# Editing an antibody against a Rieske domain

An arginine stood out at this site, reached by both antibody chains and paired with two of their glutamates. It belonged to the target, a Rieske domain-containing protein from a Marinimicrobia bacterium, and the binder was an Fv, numbered sequentially along each chain. Nothing here was measured; every structure and outcome was predicted.

Target: MTNWTKLTDCRNLPVQQGRVVVVNEKPIAVFNIDGEFTAMDNRCPHRGGSLGDGEIEGEIVTCPWHGWQFNCRTGRAVENSSITVPTFPVDVRPDGLFVRID

Starting design: VH: QVQLLESGGKLVKPGGSLRLSCAASGFTFRYSLMIWIRQAPGKGLEWISYISYNSINIIYADSLMGRFTISRDNAKNSLYLQMNSLRTEDTAVYYCARINSGGYYGSEDDNYIVHWGQGTLVTVSS VL: DIVMTQSPLSLPVTPGEPASISCRSSQSLLRARGNNVLEWYLQKPGQSPQLLIYLGSNRYSGVPDRFSGSGSGTDFTLKISRVEAEDAGVYYCMQVAEWPETFGGGTKVEIK

This is the structural model for those sequences.
């Protein structure tokens, strides 16, 4: 059975911004990339920095602490594509955004 | 209270193998990034291996030349280091260490190494 | 790998006097947002290392304000304004810009 969870306060997320939300005790980074919503694990694999608080240029987020960069759509690190952050499907519905993290 | 306890260090002959364990308690281990760091007697610190909380990302120092394998068992709150083809230059105290990833939101204090174990001594000698 | 070079190797200090420890990296540690991604650790005799400074200049919680970190790019300094007996041990700088993360060779601070 596939479980979708509604994301609190994410529908109004401005273009080219990210936000951290907690789903079942897991912090998730949600991004609005040119009108398309993406979601991934919030924790930078380097040292656990908050990716949802990072600066975004194009579809690349920069971790605010150590400057590691990740593609918001694929979760892959820019300088080493074998390093990844788990990504999650997002479904845009009339009543909000939903994510599946199972 | 956060605790990390390494075990398994002992005297081993060159070419031998040894598995180190690190038992964790006092925090949510399955969310933590984990590192092995070693220190040869009378020498400085050396970062040797890293594993992400879900084991998707694993990194080794080049000096290990593929001889070591890091792993974790999140159900048992345990971190492991399998060491093969041991050499005398692998003689060191081995520390496991935790990078705290924080809880609900990562805090500004969550991105560095705060919690270290006491270390376990591996001696490689004929 | 980024090579970290510390000096001096040994630093005898009279209690109450200042101490200064230098760390130089083979590559710039300055990153986006102006962060210098360098940490300082103290290893007291018989103990595991403990964090003192992160991001070049920020004191970790509970670290006395006599400890300060400064520098940028490739040159960094840890200062202790008035050394106390419990400050004895080996100080390490560590770059956290890239894997493998690397330590300096250490500076042993001894109380005279």
């Amino acid at each position: 059975m596939t479980n979708w969870t509604k994301l609190t306060d994410c529908r109004n997320l401005p273009v080219q911004q990210g936000r951290v939300v907690v789903v079942n005790e897991k912090p998730i980074a949600v991004f609005n990339i040119d009108g398309e919503f993406t979601a991934m694990d919030n924790r930078c694999p380097h040292r656990g920095g908050s990716l949802g608080d990072g600066e975004i240029e194009g579809e690349i987020v920069t971790c605010p602490w150590h400057g590691w960069q990740f593609n918001c759509r694929t979760g892959r690190a820019v300088e080493n594509s074998s390093i990844t952050v788990p990504t999650f499907p997002v479904d845009v519905r009339p009543d909000g955004l939903f994510v599946r993290i199972d | 209270q956060v605790q990390l306890l390494e075990s398994g260090g002992k005297l081993v002959k060159p070419g031998g193998s040894l598995r180190l364990s690190c038992a964790a308690s006092g925090f949510t281990f399955r969310y933590s990034l984990m590192i092995w760091i070693r220190q040869a007697p009378g020498k400085g610190l050396e970062w040797i291996s890293y594993i992400s909380y879900n084991s998707i990302n694993i990194i080794y120092a080049d000096s290990l030349m593929g001889r070591f394998t890091i792993s974790r068992d999140n159900a048992k709150n345990s971190l492991y280091l399998q060491m093969n083809s041991l050499r005398t230059e692998d003689t060191a105290v081995y520390y496991c260490a935790r990078i705290n990833s924080g809880g609900y939101y990562g805090s500004e204090d969550d991105n560095y190494i705060v919690h270290w174990g006491q270390g376990t001594l591996v001696t490689v000698s004929s | 790998d980024i090579v970290m070079t510390q000096s001096p190797l040994s630093l005898p200090v009279t209690p109450g006097e200042p101490a200064s420890i230098s760390c130089r990296s083979s590559q710039s540690l300055l990153r986006a947002r102006g962060n210098n991604v360098l940490e300082w650790y103290l290893q007291k005799p018989g103990q595991s290392p403990q964090l003192l400074i992160y991001l070049g200049s920020n004191r970790y919680s509970g670290v006395p304000d006599r400890f300060s970190g400064s520098g940028s790019g490739t040159d960094f300094t840890l200062k202790i304004s008035r050394v106390e007996a419990e400050d004895a041990g080996v100080y390490y700088c560590m770059q956290v810009a890239e894997w493998p993360e690397t330590f300096g060779g250490g500076t042993k601070v001894e109380i005279k």

At the start, light Glu39 and Glu101 formed salt bridges with that arginine, target Arg47. Light Trp99 lay against target Pro45, His46, Trp68 and Ile83, while heavy CDR-H2 reached target Asp41 and Thr84. Each mutant was compared with the parent, the best design up to that point.

## Mutant 1

Heavy Ser101Asn with light Val37His, Met94Ser and Glu101Asn greatly diminished predicted binding. The mutant could not be placed reliably, so its contacts were unknown. Removing light Glu101, which had bonded to target His46 and Arg47, was a plausible cause.

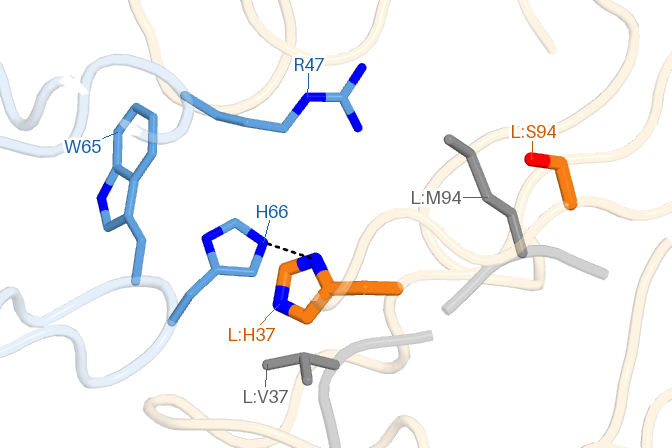
Light Val37His and Met94Ser near target Arg47, Trp65 and His66, with old side chains gray, new ones orange and the target blue. Only one of the repeated predictions is pictured each time, with dashes for its possible hydrogen bonds; a bond that most other predictions lack is treated as absent in the text.

## Mutant 2

With heavy Leu33Ile and light Val96Leu and Ala97Pro, predicted affinity trailed the parent's. All three positions kept their contacts, and light Leu96 added packing on target His46 and His66. Heavy Tyr105 left target Val20, but the contacts offered no clear explanation.

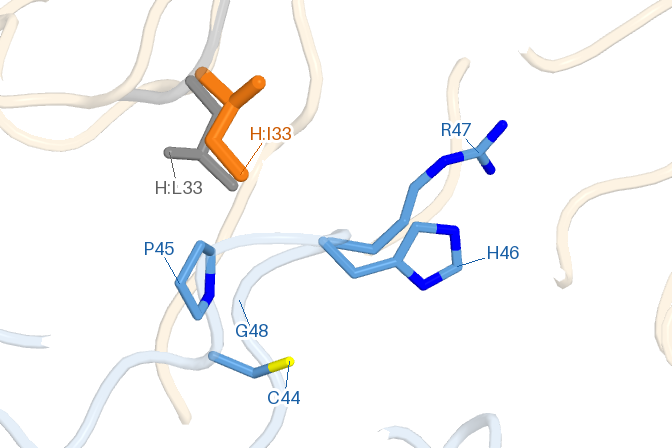
Heavy Leu33Ile beside target Pro45 and Arg47.

## Mutant 3

Taking on heavy Asn54Asp improved modelled binding, and this mutant became the parent. Both side chains only grazed target Pro86, and heavy Tyr105 again left target Val20. The contacts did not reveal why the added negative charge in CDR-H2 helped.

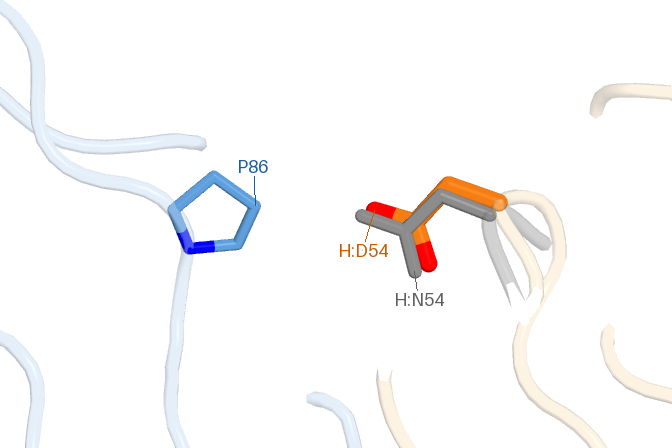
Heavy Asn54Asp near target Pro86.

## Mutant 4

Heavy Tyr31Thr and Ile56Leu with light Val37Phe and Glu98Leu made the binder far inferior in predicted binding. Light Phe37 spread from target His66 onto Trp65, while nearby light Asn35 lost its hydrogen bond to the Trp65 backbone. The bulky ring may have crowded this corner.

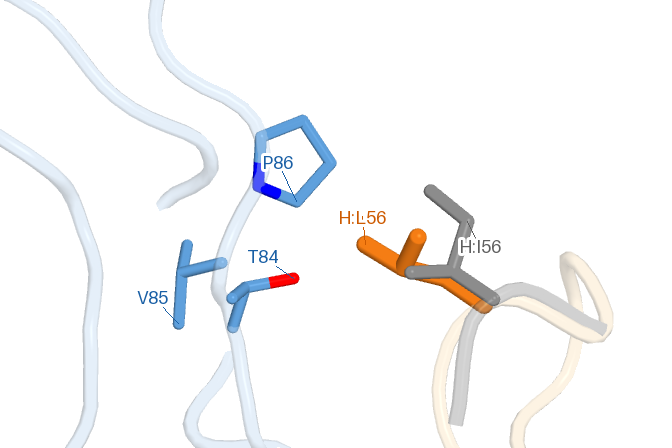
Heavy Ile56Leu near target Thr84 and Pro86.

## Mutant 5

For heavy Asn57Tyr with light Val37Ile and Ala97Val, the prediction was reduced binding. Heavy Tyr57 added packing on target Pro45, but heavy Ile56 left target Pro86 and heavy Asp54 approached the like-charged target Asp41. Enlarging light 37 again coincided with light Asn35 losing its bond to target Trp65.

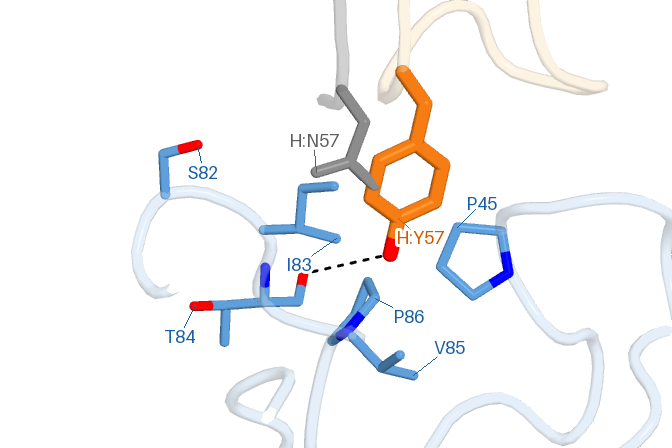
Heavy Asn57Tyr beside target Pro45, Ile83 and Thr84.

## Mutant 6

Modelling heavy Gly106Ala suggested essentially unchanged binding. The new methyl group rested on target Trp65, where glycine had made no lasting contact, but this small CDR-H3 addition did not displace the parent.

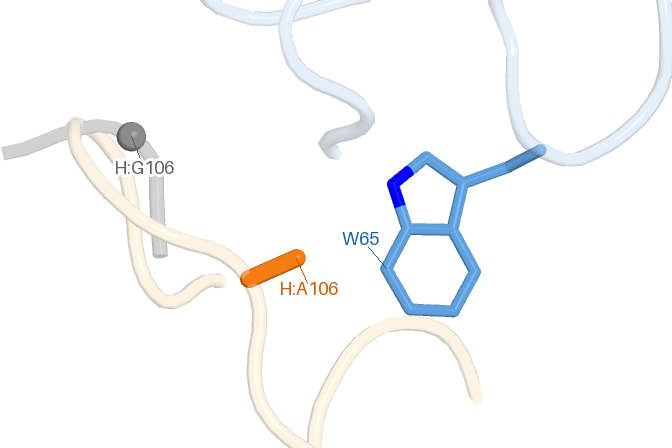
Heavy Gly106Ala near target Trp65, with the old binder overlaid on the new pose.

## Mutant 7

Heavy Tyr53Phe, Tyr104His and Ser107Asn left predicted binding largely unaffected. Heavy Phe53 packed on target Arg43 as tyrosine had, so the hydroxyl seemed dispensable in this parent. Heavy His104 gave up target Pro27, and heavy 107 stayed unengaged.

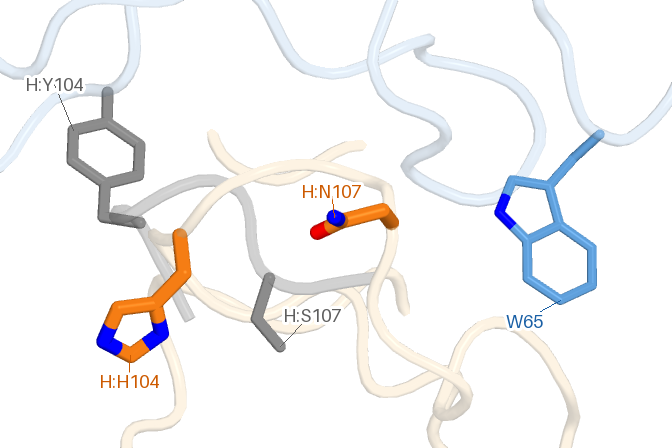
Heavy Tyr104His and Ser107Asn with target Trp65, the old binder overlaid on the new pose.

## Mutant 8

The affinity computed for heavy Asp54Trp fell below the parent's. The indole brushed target Lys26, Asp41, Arg43 and Pro86 without settling on any. A large aromatic probably suited this charged patch poorly, and packing gained by heavy Tyr105 and Glu108 did not compensate.

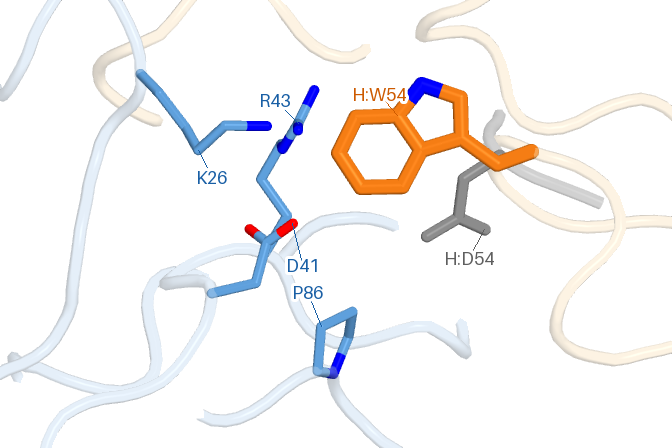
Heavy Asp54Trp among target Lys26, Asp41, Arg43 and Pro86.

## Mutant 9

Adopting heavy Glu108Gly brought no real change in predicted binding. The glutamate had no stable partner in this parent, and glycine merely skimmed target Trp65. Heavy Ile56 slipped off target Pro86 without evident cost.

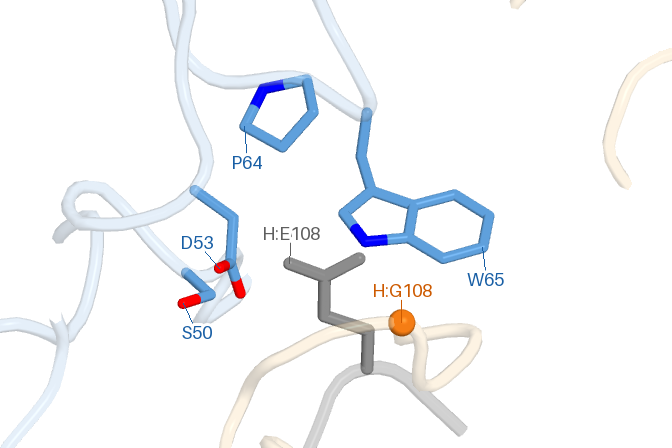
Heavy Glu108Gly near target Pro64 and Trp65.

## Mutant 10

Heavy Leu33Tyr and Asp54Asn with light Trp99Leu made the binder inferior in modelled binding. Heavy Tyr33 gained a hydrogen bond to the target Cys44 backbone, but light Leu99 held only target Trp68, abandoning Pro45, His46 and Ile83. That shrunken footprint, along with reversing the favorable heavy Asp54 edit, likely outweighed the gain.

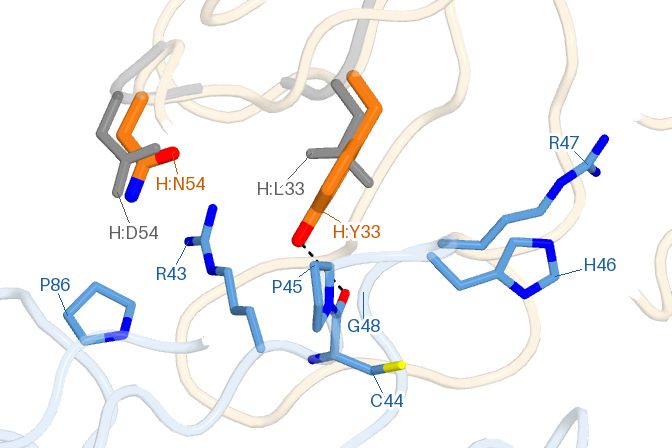
Heavy Leu33Tyr and Asp54Asn with target Cys44, Pro45, Arg47 and Pro86.

## Mutant 11

For heavy Asn111Met, the forecast was about the same binding. Methionine traded packing on target His66 for Gly48 and kept the hydrogen bond from its own backbone to target Arg47. That bond may have mattered more than the side chain.

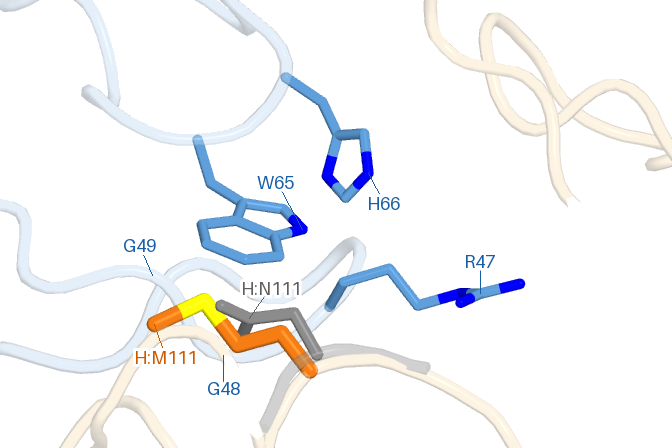
Heavy Asn111Met beside target Arg47, Gly48 and Trp65.

## Mutant 12

Modelling heavy Tyr104Gly indicated little change in binding. The ring's packing on target Pro27 vanished, but heavy Tyr105 took it over, and the glycine backbone bonded to target Asn42. This stretch of CDR-H3 seemed able to rearrange.

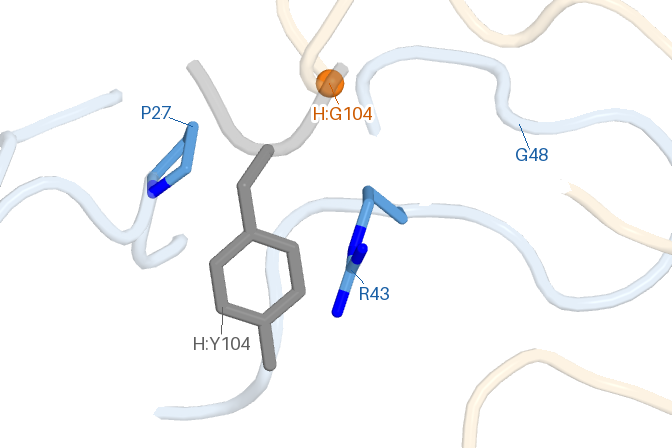
Heavy Tyr104Gly near target Pro27 and Arg43, with the old binder overlaid on the new pose.

## Mutant 13

Heavy Asn57Met, Gly103Ala, Tyr104Asp and Tyr112Arg had little effect on predicted binding. Heavy Met57 stayed on target Ile83 but lost the Thr84 backbone bond, heavy Asp104 left target Pro27, and heavy Arg112 packed on target Trp65. These changes were either minor or cancelled out.

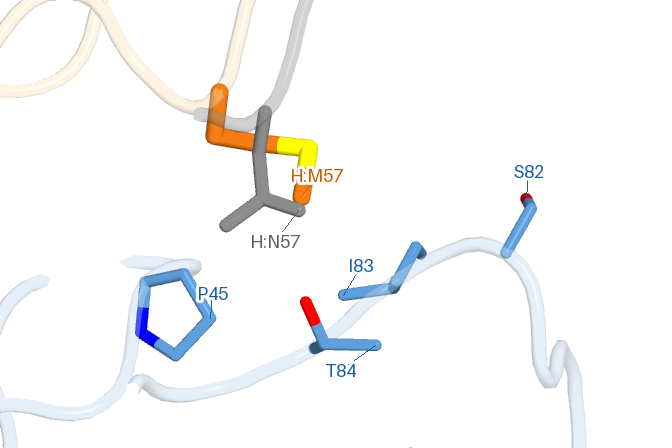
Heavy Asn57Met beside target Ile83 and Thr84.

## Mutant 14

With heavy Ile99Thr and Asn111Gly and light Val37Ala, predicted affinity exceeded the parent's, and all three were carried forward. Heavy Thr99 still packed on target Arg47, heavy Gly111 kept only its backbone bond to it, and light Ala37 eased away from target His66. Smaller side chains may have relieved crowding, though no single edit could be credited.

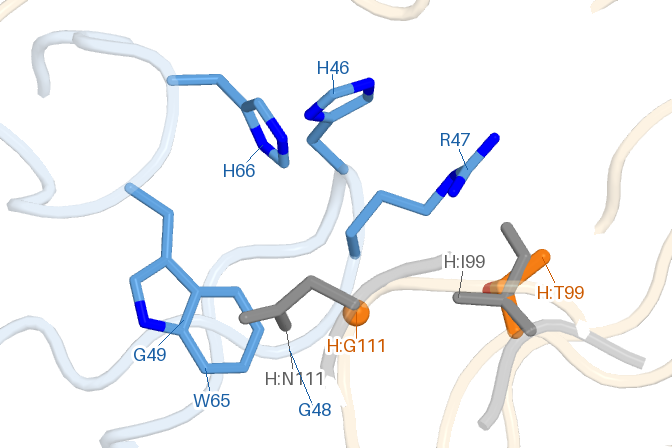
Heavy Asn111Gly and Ile99Thr around target Arg47.

## Mutant 15

Taking on heavy Gly111Glu with light Val96Phe and Trp99Leu brought a predicted loss of binding. Light Leu99 again held only target Trp68, and light Phe96 reached nothing new. Heavy Glu111 packed on target Trp65 but lost its backbone bond to Arg47, although heavy Thr99 gained one. Light Glu101 also lost target His46, suggesting a loosened grip on the central loop.

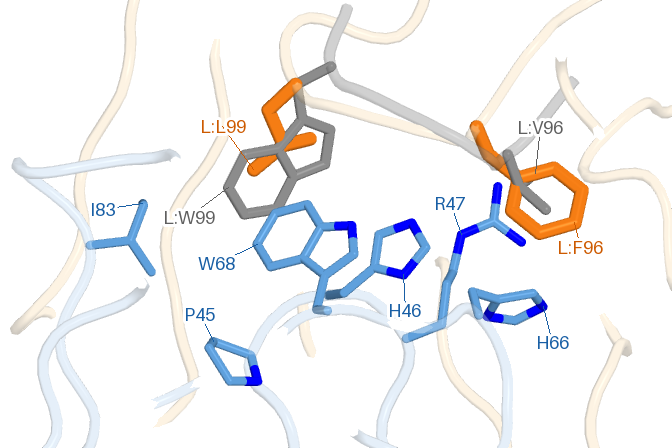
Light Val96Phe and Trp99Leu near target Pro45, His46, His66 and Trp68.

## Mutant 16

Heavy Asp54Gly and Tyr105Leu with light Glu101Pro left the binder far below the parent in computed binding. The pose shifted, and none of the new residues held the target. Proline could replace neither the salt bridge to target Arg47 nor the hydrogen bond to His46, making the light edit the likeliest cause.

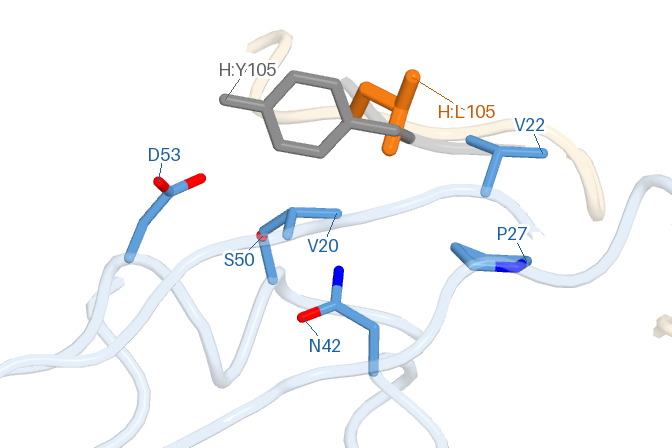
Heavy Tyr105Leu near target Val20, Val22 and Pro27.

## Mutant 17

For heavy Tyr31Asp, Leu33Tyr and Ser52Thr with light Leu30Val, the prediction was enhanced binding, and this mutant became the parent. Where leucine could only pack, heavy Tyr33 hydrogen-bonded to the backbone of target Arg43 and Cys44. Heavy Thr52 gained target Pro45, heavy Asp31 kept the backbone bond to target Arg43, and light Val30 stayed clear. Unlike in mutant 10, the tyrosine came with light Trp99 and heavy Asp54 intact, but its own share remained uncertain.

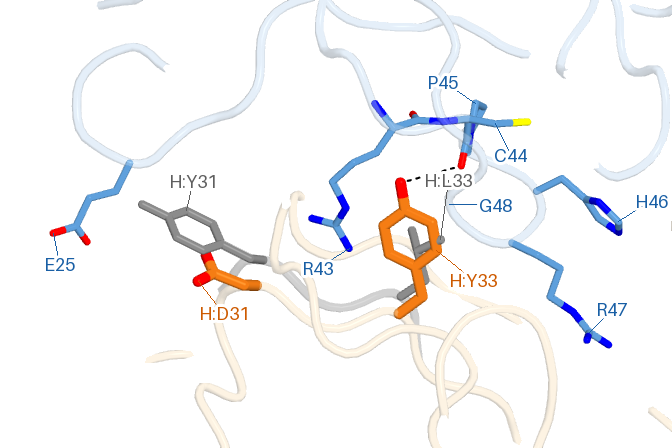
Heavy Leu33Tyr and Tyr31Asp beside target Arg43, Cys44 and Pro45.

## Mutant 18

Modelling heavy Tyr53Met with light Glu39Lys and Glu98Ala suggested much poorer binding. Light Lys39 put a positive charge beside target Arg47 in place of a salt bridge, and repulsion probably dominated. Heavy Met53 also lost hydrogen bonds to target Lys26 and Asp41, while light Ala98 shed only a faint touch on target Trp68.

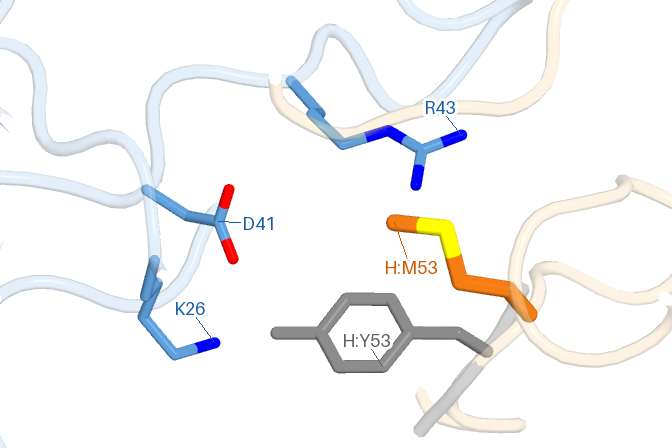
Heavy Tyr53Met near target Lys26, Asp41 and Arg43.

## What this target wants

Mutant 17 was the best overall, with a confidently modelled interface and far better predicted binding than the start. It carried heavy Tyr31Asp, Leu33Tyr, Ser52Thr, Asn54Asp, Ile99Thr and Asn111Gly, plus light Leu30Val and Val37Ala.

Final design: VH: QVQLLESGGKLVKPGGSLRLSCAASGFTFRDSYMIWIRQAPGKGLEWISYITYDSINIIYADSLMGRFTISRDNAKNSLYLQMNSLRTEDTAVYYCARTNSGGYYGSEDDGYIVHWGQGTLVTVSS VL: DIVMTQSPLSLPVTPGEPASISCRSSQSLVRARGNNALEWYLQKPGQSPQLLIYLGSNRYSGVPDRFSGSGSGTDFTLKISRVEAEDAGVYYCMQVAEWPETFGGGTKVEIK

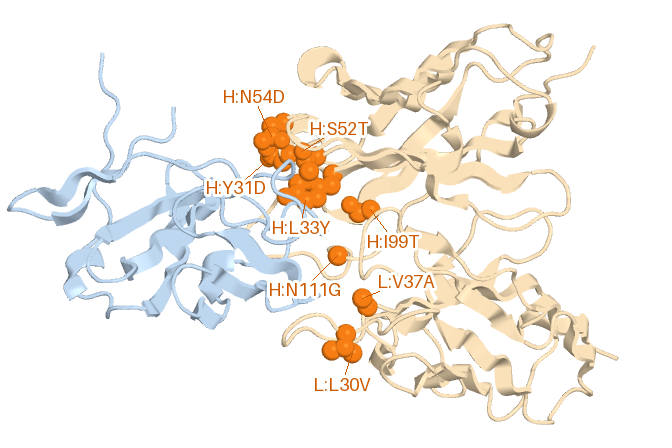
The final complex, with the target pale blue, the binder pale orange and side chains that differ from the start as orange spheres.

The predictions favored acids at light 39 and 101 to meet target Arg47, and a broad aromatic at light 99 to cover target Pro45, His46, Trp68 and Ile83. They favored tyrosines at heavy 33 and 50, bonding to the target backbone from Arg43 to His46, and small residues at light 37 and heavy 99 and 111. Most of these lessons were inferred from combined edits; only aspartate at heavy 54 was a gain shown alone. Heavy 104 and 106 to 108 tolerated change.

The predictions argued against removing or reversing the charges around target Arg47, shrinking light Trp99, and adding bulk at light 37 or heavy 54. Extra packing alone was no dependable route to better modelled binding.